The target was an integrase from Pseudomonadota.

Target sequence: MIRFGPHIRLTRRETERFKLITDLEPVGIRTLADLDAYIAQCKAHYWGVSRDTQFLHWLIDREYQKCRSAA

Starting antibody Fv, numbered sequentially along each chain: VH: EVQLVESGGGLVKPGGSLRLSCAASGFTFSSSEMHWVRQTPEKRLEWVATIDYDEDDKYFPDSVKGRFTISRDNAKNSLYLQMNSLRAEDTAVYYCARPTGFDPSSGSYTDGVWGQGTTVTVSS VL: DIVMTQTPLSLSVTPGQPASISCKSSQRVDSYYGNSYLNWYLQKPGQSPQLLIYYASNRASGVPDRFSGSGSGTDFTLKISRVEAEDVGVYYCMQNYLFRLTFGGGTKVEIK

Modelled complex:
């Protein structure tokens, strides 16, 4: 992800990967708080403890960490 | 049985280069994040490099950034560490490691595993 | 860079007595609404480090239930309910949040 002052922007690749994983496009992501809110929305949308849900949450966490580490 | 076997350690002079290899078996290497970690003579553990499965995602601490390169060959189940411009403080036992991961087929986490290590000595 | 502070540096324990090791991180090491990326390792004399605990509180395969991990955020604890002779070695905490790993300085556990 790209940082400029207190703001961020997801790259095209990051946006596409989040959309591929969650089927929920990350829109209006301008701060780390916006990104955290998007992650919370994804995990609330795909709630539960099933195997597929646990794997999806794990994938979401890995993509979040990739974005944070790229900054 | 998961196994990680490091090789390529040895004695090298300051400013020299060395290439470490890690042979992996007993798991799906091509879908695993992999690390290099070193243990100094003082027994401190220090992270050296991370590579994700797609090779585009590589991470280094400032202490080795620009000097060390991590790579993988998924067809050979092999992980590599290229070390250049070596310094005395790079003297350590170098381990390759697989972190704890998630296995969707079993619905459970897989244990992190370390190899046995290979010794690198940087000395005049 | 996340600094891991581990205490005590060494611990001398009578066999059968409990032991406790603290690990504190300079920043949170948890995912949003998820796991703490905090691990505990034991390095027995002459061996490579072996995983004991992952995600702060989960025992790795084959680890006895006398080992337990707890904590969240920045403060983590490893407890051994009854120390045995085979538990001797150096214990390390490690965080692997954000694909960057840092380790505690280690705690040497010895039998009195």
């Amino acid at each position: 992800m790209i940082r400029f002052g207190p703001h961020i922007r997801l790259t095209r690749r990051e946006t596409e990967r989040f959309k591929l994983i969650t089927d929920l496009e990350p829109v209006g992501i301008r701060t780390l708080a916006d990104l955290d809110a998007y992650i919370a929305q994804c995990k609330a949308h795909y709630w539960g403890v099933s195997r597929d849900t646990q794997f999806l949450h794990w994938l979401i966490d890995r993509e979040y960490q990739k974005c944070r580490s790229a900054a | 049985e998961v196994q990680l076997v490091e090789s390529g350690g040895g004695l090298v002079k300051p400013g020299g280069s060395l290439r470490l290899s890690c042979a992996a078996s007993g798991f799906t290497f091509s879908s695993s994040e992999m690390h290099w970690v070193r243990q100094t003579p003082e027994k401190r553990l220090e992270w050296v490099a991370t590579i994700d499965y797609d090779e585009d995602d590589k991470y280094f601490p400032d202490s080795v950034k620009g000097r060390f390169t991590i790579s993988r060959d998924n067809a050979k189940n092999s992980l590599y560490l290229q070390m250049n411009s070596l310094r005395a403080e790079d003297t350590a036992v170098y381990y390759c490691a697989r972190p704890t991961g998630f296995d969707p087929s079993s619905g459970s986490y897989t244990d992190g595993v370390w190899g046995q290590g290979t010794t690198v000595t940087v000395s005049s | 860079d996340i600094v891991m502070t581990q205490t005590p540096l060494s611990l001398s324990v009578t066999p059968g007595q409990p032991a406790s090791i603290s690990c504190k991180s300079s920043q949170r090491v948890d995912s949003y609404y998820g796991n703490s990326y905090l691990n505990w390792y034991l390095q027995k004399p002459g061996q490579s480090p072996q995983l004991l605990i992952y995600y702060a509180s989960n025992r790795a395969s084959g680890v006895p239930d006398r080992f337990s991990g707890s904590g969240s955020g920045t403060d983590f604890t490893l407890k051994i309910s009854r120390v045995e002779a085979e538990d001797v070695g150096v214990y390390y905490c490690m965080q692997n949040y954000l694909f960057r790993l840092t380790f505690g300085g280690g705690t040497k556990v010895e039998i009195k």

All structures and binding effects described here were predicted by computation, and none was measured.

## Round 1: heavy-chain F102Y

Computed binding went down with heavy-chain F102Y. In CDR-H3, the phenylalanine had rested against the target's helical residues Q54, F55 and W58. Tyrosine added only a hydroxyl, yet the variant could not be placed reliably, hinting that this patch preferred a nonpolar ring.

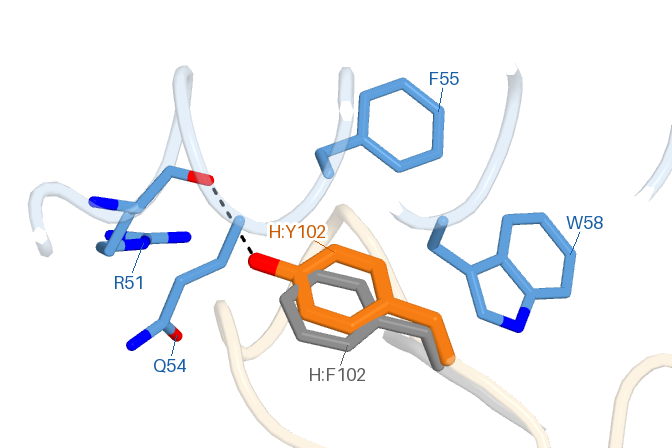
Heavy-chain F102Y, with the old side chain gray, the new one orange, and target R51, Q54, F55 and W58 blue. Here and below, any dashes link polar atoms that lie close in one sampled model; the discussion ignores those that don't recur across predictions.

## Round 2: heavy-chain F102L

Heavy-chain F102L was also predicted to be damaging, and its pose was uncertain. Leucine is hydrophobic but lacks the flat face that probably suited target F55 and W58. The starting design remained the reference, the best design so far.

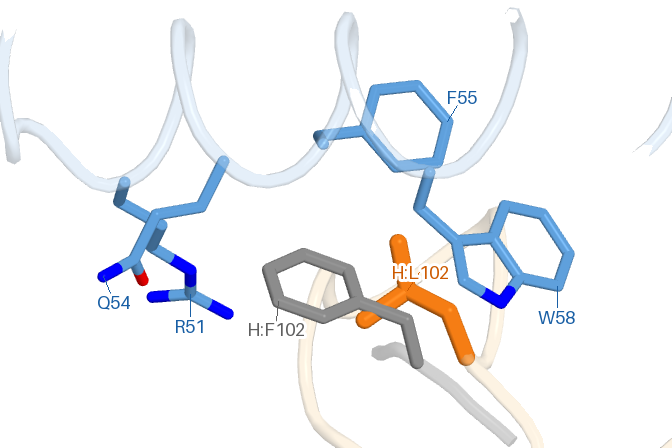
Heavy-chain F102L beside target R51, Q54, F55 and W58.

## Round 3: light-chain Y33F

Light-chain Y33F, in CDR-L1, sent computed binding up and entered the reference. The tyrosine had touched target A40, whereas phenylalanine lay against I39, K43, H57, I60 and D61. Losing the hydroxyl plausibly let the ring settle beside the isoleucines. Light-chain Y32 also gained packing with target I39, and light-chain Y37 a hydrogen bond to target D61.

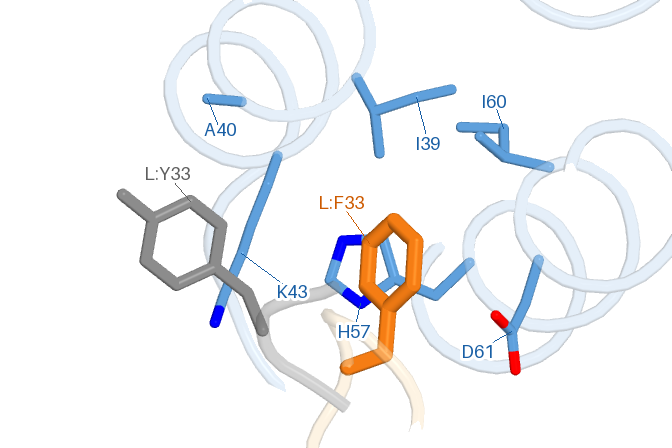
Light-chain Y33F among target I39, A40, K43, H57, I60 and D61.

## Round 4: heavy-chain D56Q

The CDR-H2 swap heavy-chain D56Q was predicted to be tolerated, with little change, and the reference stood. Aspartate had only grazed target R13. Glutamine packed against it, but heavy-chain D52 lost its packing with target K66, perhaps an even trade.

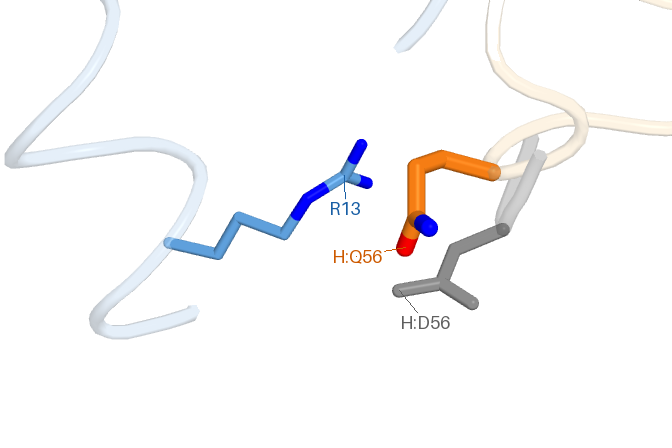
Heavy-chain D56Q next to target R13.

## Round 5: heavy-chain F102Y + light-chain F33P

With heavy-chain F102Y + light-chain F33P, computed binding went down sharply. No dependable pose emerged. Proline removed the ring lying against target I39 and I60 and may have distorted CDR-L1, but its effect could not be separated from that of the already unfavorable tyrosine.

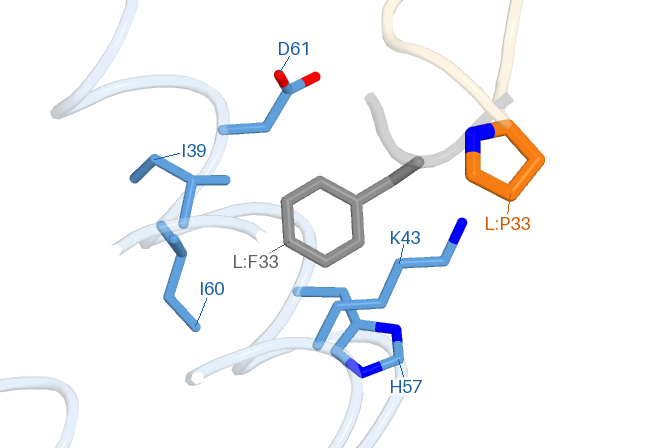
Light-chain F33P laid onto the earlier pose, with target I39, K43, H57, I60 and D61.

## Round 6: light-chain S31D

Light-chain S31D was predicted to be highly damaging. This CDR-L1 serine had formed a hydrogen bond with target D61. Aspartate would bring two negative charges together, making repulsion a likely cause, although the variant gave no trustworthy pose to inspect.

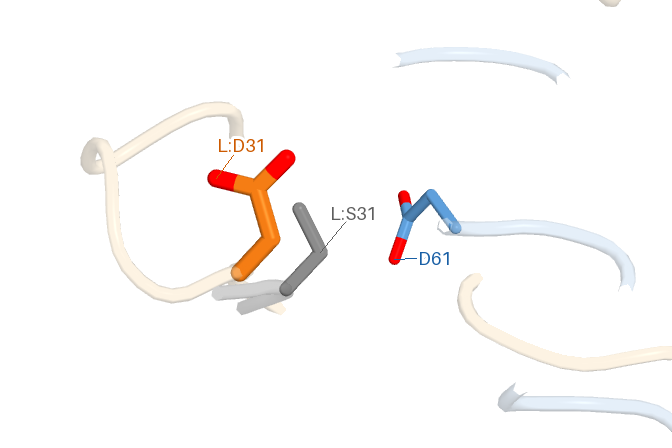
Light-chain S31D laid onto the earlier pose, near target D61.

## Round 7: heavy-chain F102Y + light-chain S31D

Combining heavy-chain F102Y + light-chain S31D drove computed binding far down. The complex could not be modelled with confidence. Each swap had been unfavorable alone, one at the target's aromatic patch and the other at its D61, and neither appeared to rescue the other.

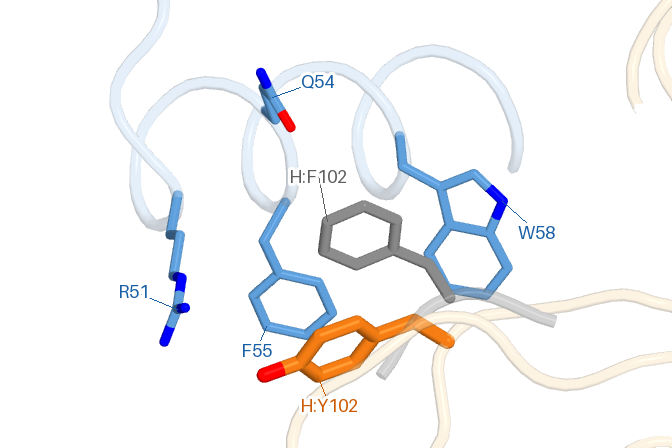
Heavy-chain F102Y laid onto the earlier pose, with target R51, Q54, F55 and W58.

## Round 8: heavy-chain Y53W

Heavy-chain Y53W was predicted to be advantageous and was carried forward. From CDR-H2, tyrosine had scarcely reached target K66, while tryptophan packed against target W58 and R62. Its larger ring system can cover both an aromatic neighbor and an arginine, which probably outweighed the lost packing between heavy-chain D52 and target K66.

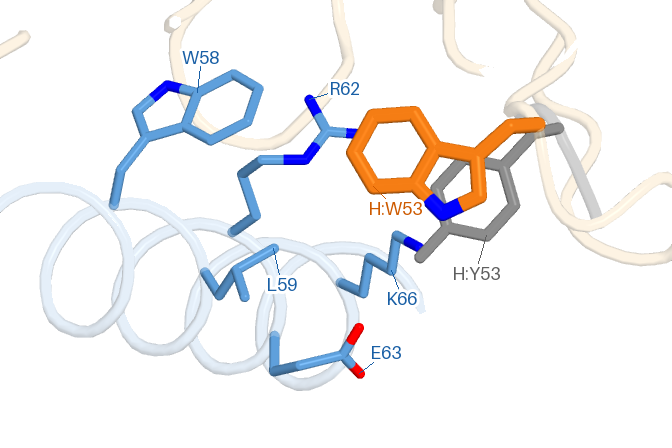
Heavy-chain Y53W with target W58, L59, R62, E63 and K66.

## Round 9: heavy-chain D52E

Computed binding went down steeply after heavy-chain D52E. Glutamate kept this CDR-H2 position's salt bridges to target R62 and K66, but its neighbors suffered. Heavy-chain W53 lost its packing with target W58, and heavy-chain D54 and D57 lost salt bridges to target R13 and R17, respectively. One extra methylene apparently shifted the loop despite conserving the charge.

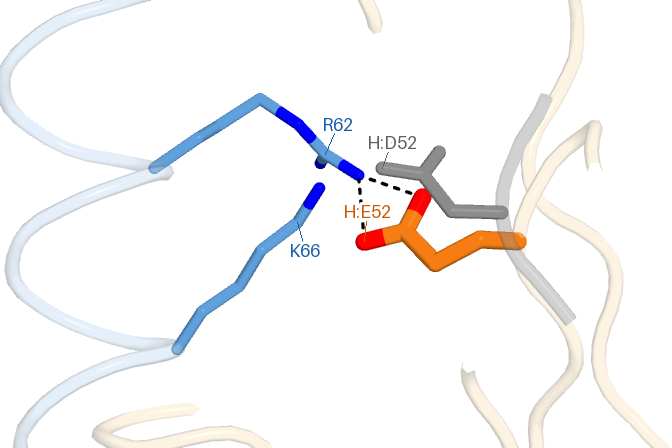
Heavy-chain D52E facing target R62 and K66.

## Round 10: heavy-chain F102V

The swap heavy-chain F102V was predicted to be damaging. Valine still met target F55 and W58 but no longer Q54, and the backbone hydrogen bond between heavy-chain S105 and target R51 disappeared. The short, branched side chain seemed a poor substitute for the ring.

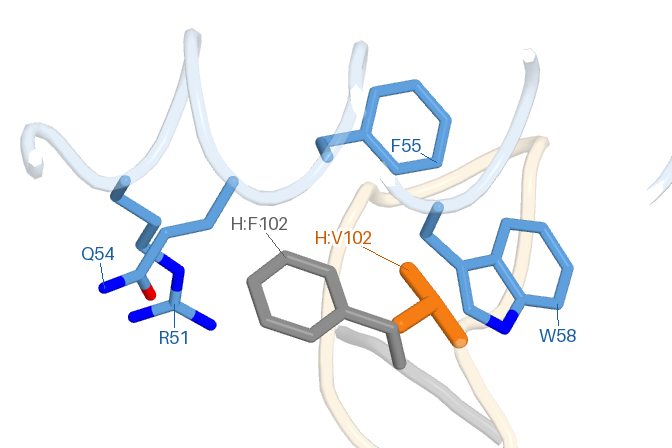
Heavy-chain F102V beside target R51, Q54, F55 and W58.

## Round 11: heavy-chain E33A + F102Y

Heavy-chain E33A + F102Y took computed binding far below the reference. Alanine removed the CDR-H1 salt bridge to target R62, and losses elsewhere included the hydrogen bond from light-chain S31 to target D61. The tyrosine kept the ring's packing and added hydrogen bonds to target Q54 and the R51 backbone, so extra contacts were no guarantee of improvement. The missing salt bridge probably mattered, but E33A was never tested alone.

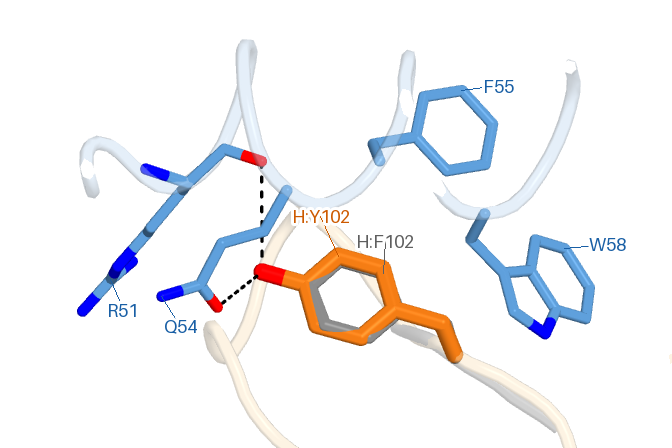
Heavy-chain F102Y with target R51, Q54, F55 and W58.

## Round 12: heavy-chain W53T + light-chain S31D

The pair heavy-chain W53T + light-chain S31D was predicted to be severely damaging. Threonine made no lasting contact where tryptophan had covered target W58 and R62. The aspartate sat near the like-charged target D61, which gained a hydrogen bond from light-chain N35. Both lost packing and repulsion could have contributed.

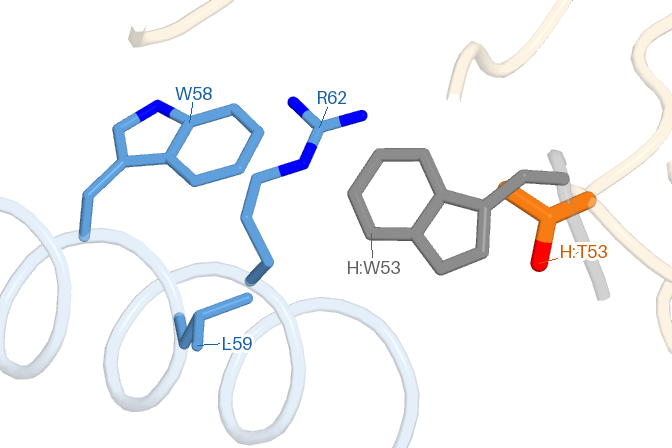
Heavy-chain W53T near target W58, L59 and R62.

## Round 13: light-chain S31D + N96G

Computed binding again went down heavily with light-chain S31D + N96G. Position 96, in CDR-L3, only brushed target Q65 before and after, while the aspartate again lay near target D61. The salt bridge from heavy-chain D54 to target R13 was among the losses. Glycine may have loosened its loop, but its share was unclear.

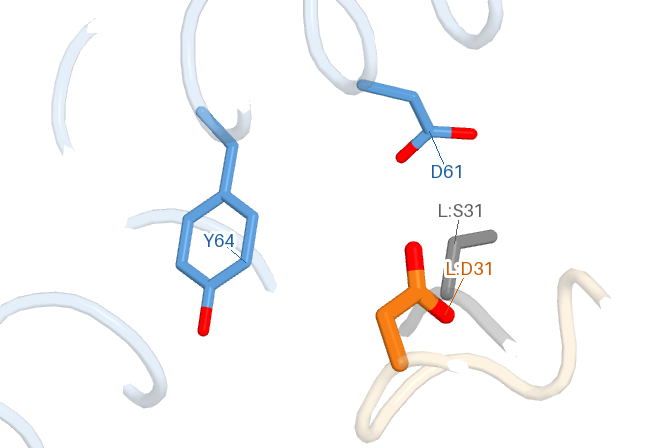
Light-chain S31D beside target D61 and Y64.

## Round 14: light-chain F99D

Light-chain F99D, in CDR-L3, was predicted to be very damaging. Phenylalanine had lain along target R62, Q65 and K66, and the variant had no reliable pose. An acid might seem suited to arginine and lysine, but their long hydrocarbon stems probably favored a ring here.

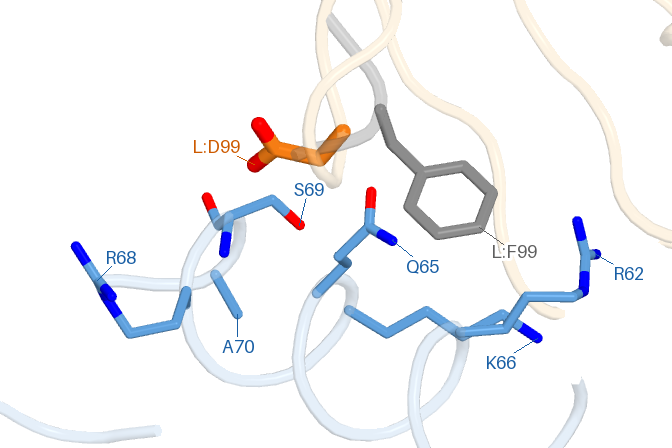
Light-chain F99D laid onto the earlier pose, with target residues including R62, Q65 and K66.

## Round 15: light-chain S31D + Y32K

With light-chain S31D + Y32K, computed binding went up, and both swaps joined the reference. Tyrosine had packed against target I39, A40 and K43, whereas lysine formed a salt bridge with target D36. Light-chain F33 traded target H57, I60 and D61 for Y64, light-chain N35 hydrogen-bonded to target D61, and heavy-chain F102 reached target R51.

The new aspartate still sat close to target D61. Lysine plausibly compensated through its salt bridge and by balancing the loop's charge. Without Y32K alone, it remained unknown whether the aspartate helped or was merely accommodated.

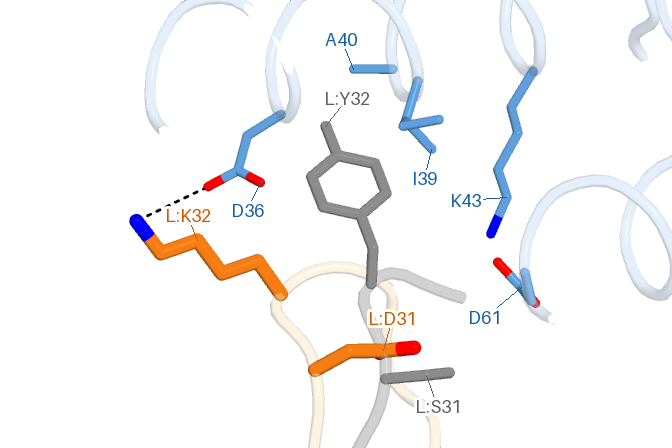
Light-chain S31D + Y32K with target D36, I39, A40, K43 and D61.

## Round 16: heavy-chain F102S + light-chain Y97L

Heavy-chain F102S + light-chain Y97L was predicted to be strongly damaging. Serine removed the ring spanning target R51, Q54, F55 and W58, and leucine replaced a CDR-L3 ring resting on target Q65. With two swaps and no credible pose, the loss could not be apportioned.

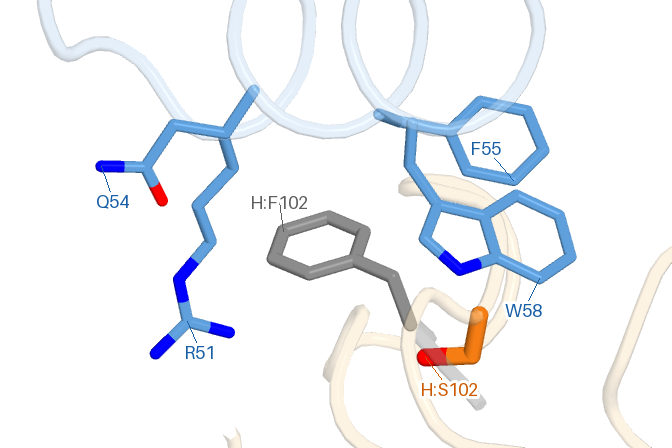
Heavy-chain F102S beside target R51, Q54, F55 and W58.

## Round 17: heavy-chain E55D

Heavy-chain E55D left computed binding about level and was not kept. Neither acid held a stable contact with the target, which probably explained why length mattered less here than at nearby heavy-chain position 52 in CDR-H2.

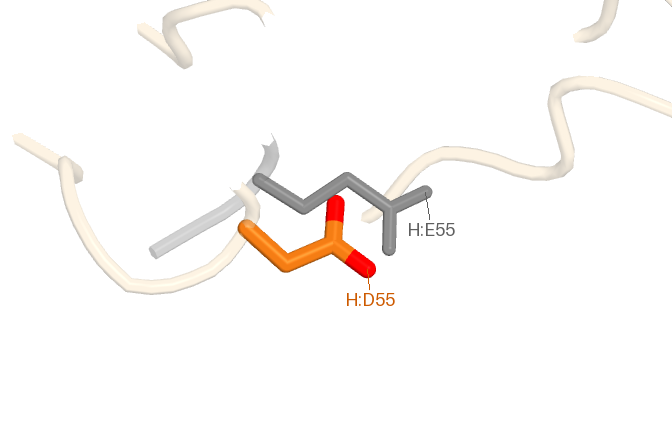
Heavy-chain E55D, with no target residue close enough to be drawn.

## The resulting design

The best design came from round 15 and carried heavy-chain Y53W and light-chain S31D + Y32K + Y33F. Its computed binding was far above that of the start, and its interface was predicted with confidence.

Final sequence: VH: EVQLVESGGGLVKPGGSLRLSCAASGFTFSSSEMHWVRQTPEKRLEWVATIDWDEDDKYFPDSVKGRFTISRDNAKNSLYLQMNSLRAEDTAVYYCARPTGFDPSSGSYTDGVWGQGTTVTVSS VL: DIVMTQTPLSLSVTPGQPASISCKSSQRVDDKFGNSYLNWYLQKPGQSPQLLIYYASNRASGVPDRFSGSGSGTDFTLKISRVEAEDVGVYYCMQNYLFRLTFGGGTKVEIK

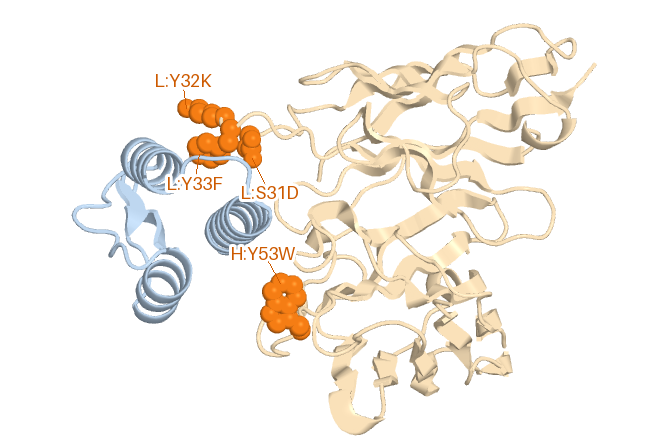
The final complex, with the target pale blue, the binder pale orange and side chains differing from the start as orange spheres.

## What the predictions favored

The predictions favored aromatic side chains against the target's helices. In the heavy chain, F102 covered target F55 and W58 and outranked every replacement, while W53 met target W58, L59 and R62. In the light chain, F33 lay against target D36, I39 and Y64, and F99 against target R62, Q65 and K66. Light-chain Y37, Y97 and L98 also gathered around target Q65.

They also favored well-placed opposite charges: heavy-chain E33 and the short D52 at target R62, heavy-chain D57 at target R13, R17 and K66, and light-chain K32 at target D36. Of these, D57 was never varied.

The modelling argued against shrinking the key rings, lengthening heavy-chain D52, adding a hydroxyl to heavy-chain F102 or light-chain F33, and placing an acid at light-chain position 31 without the neighboring lysine.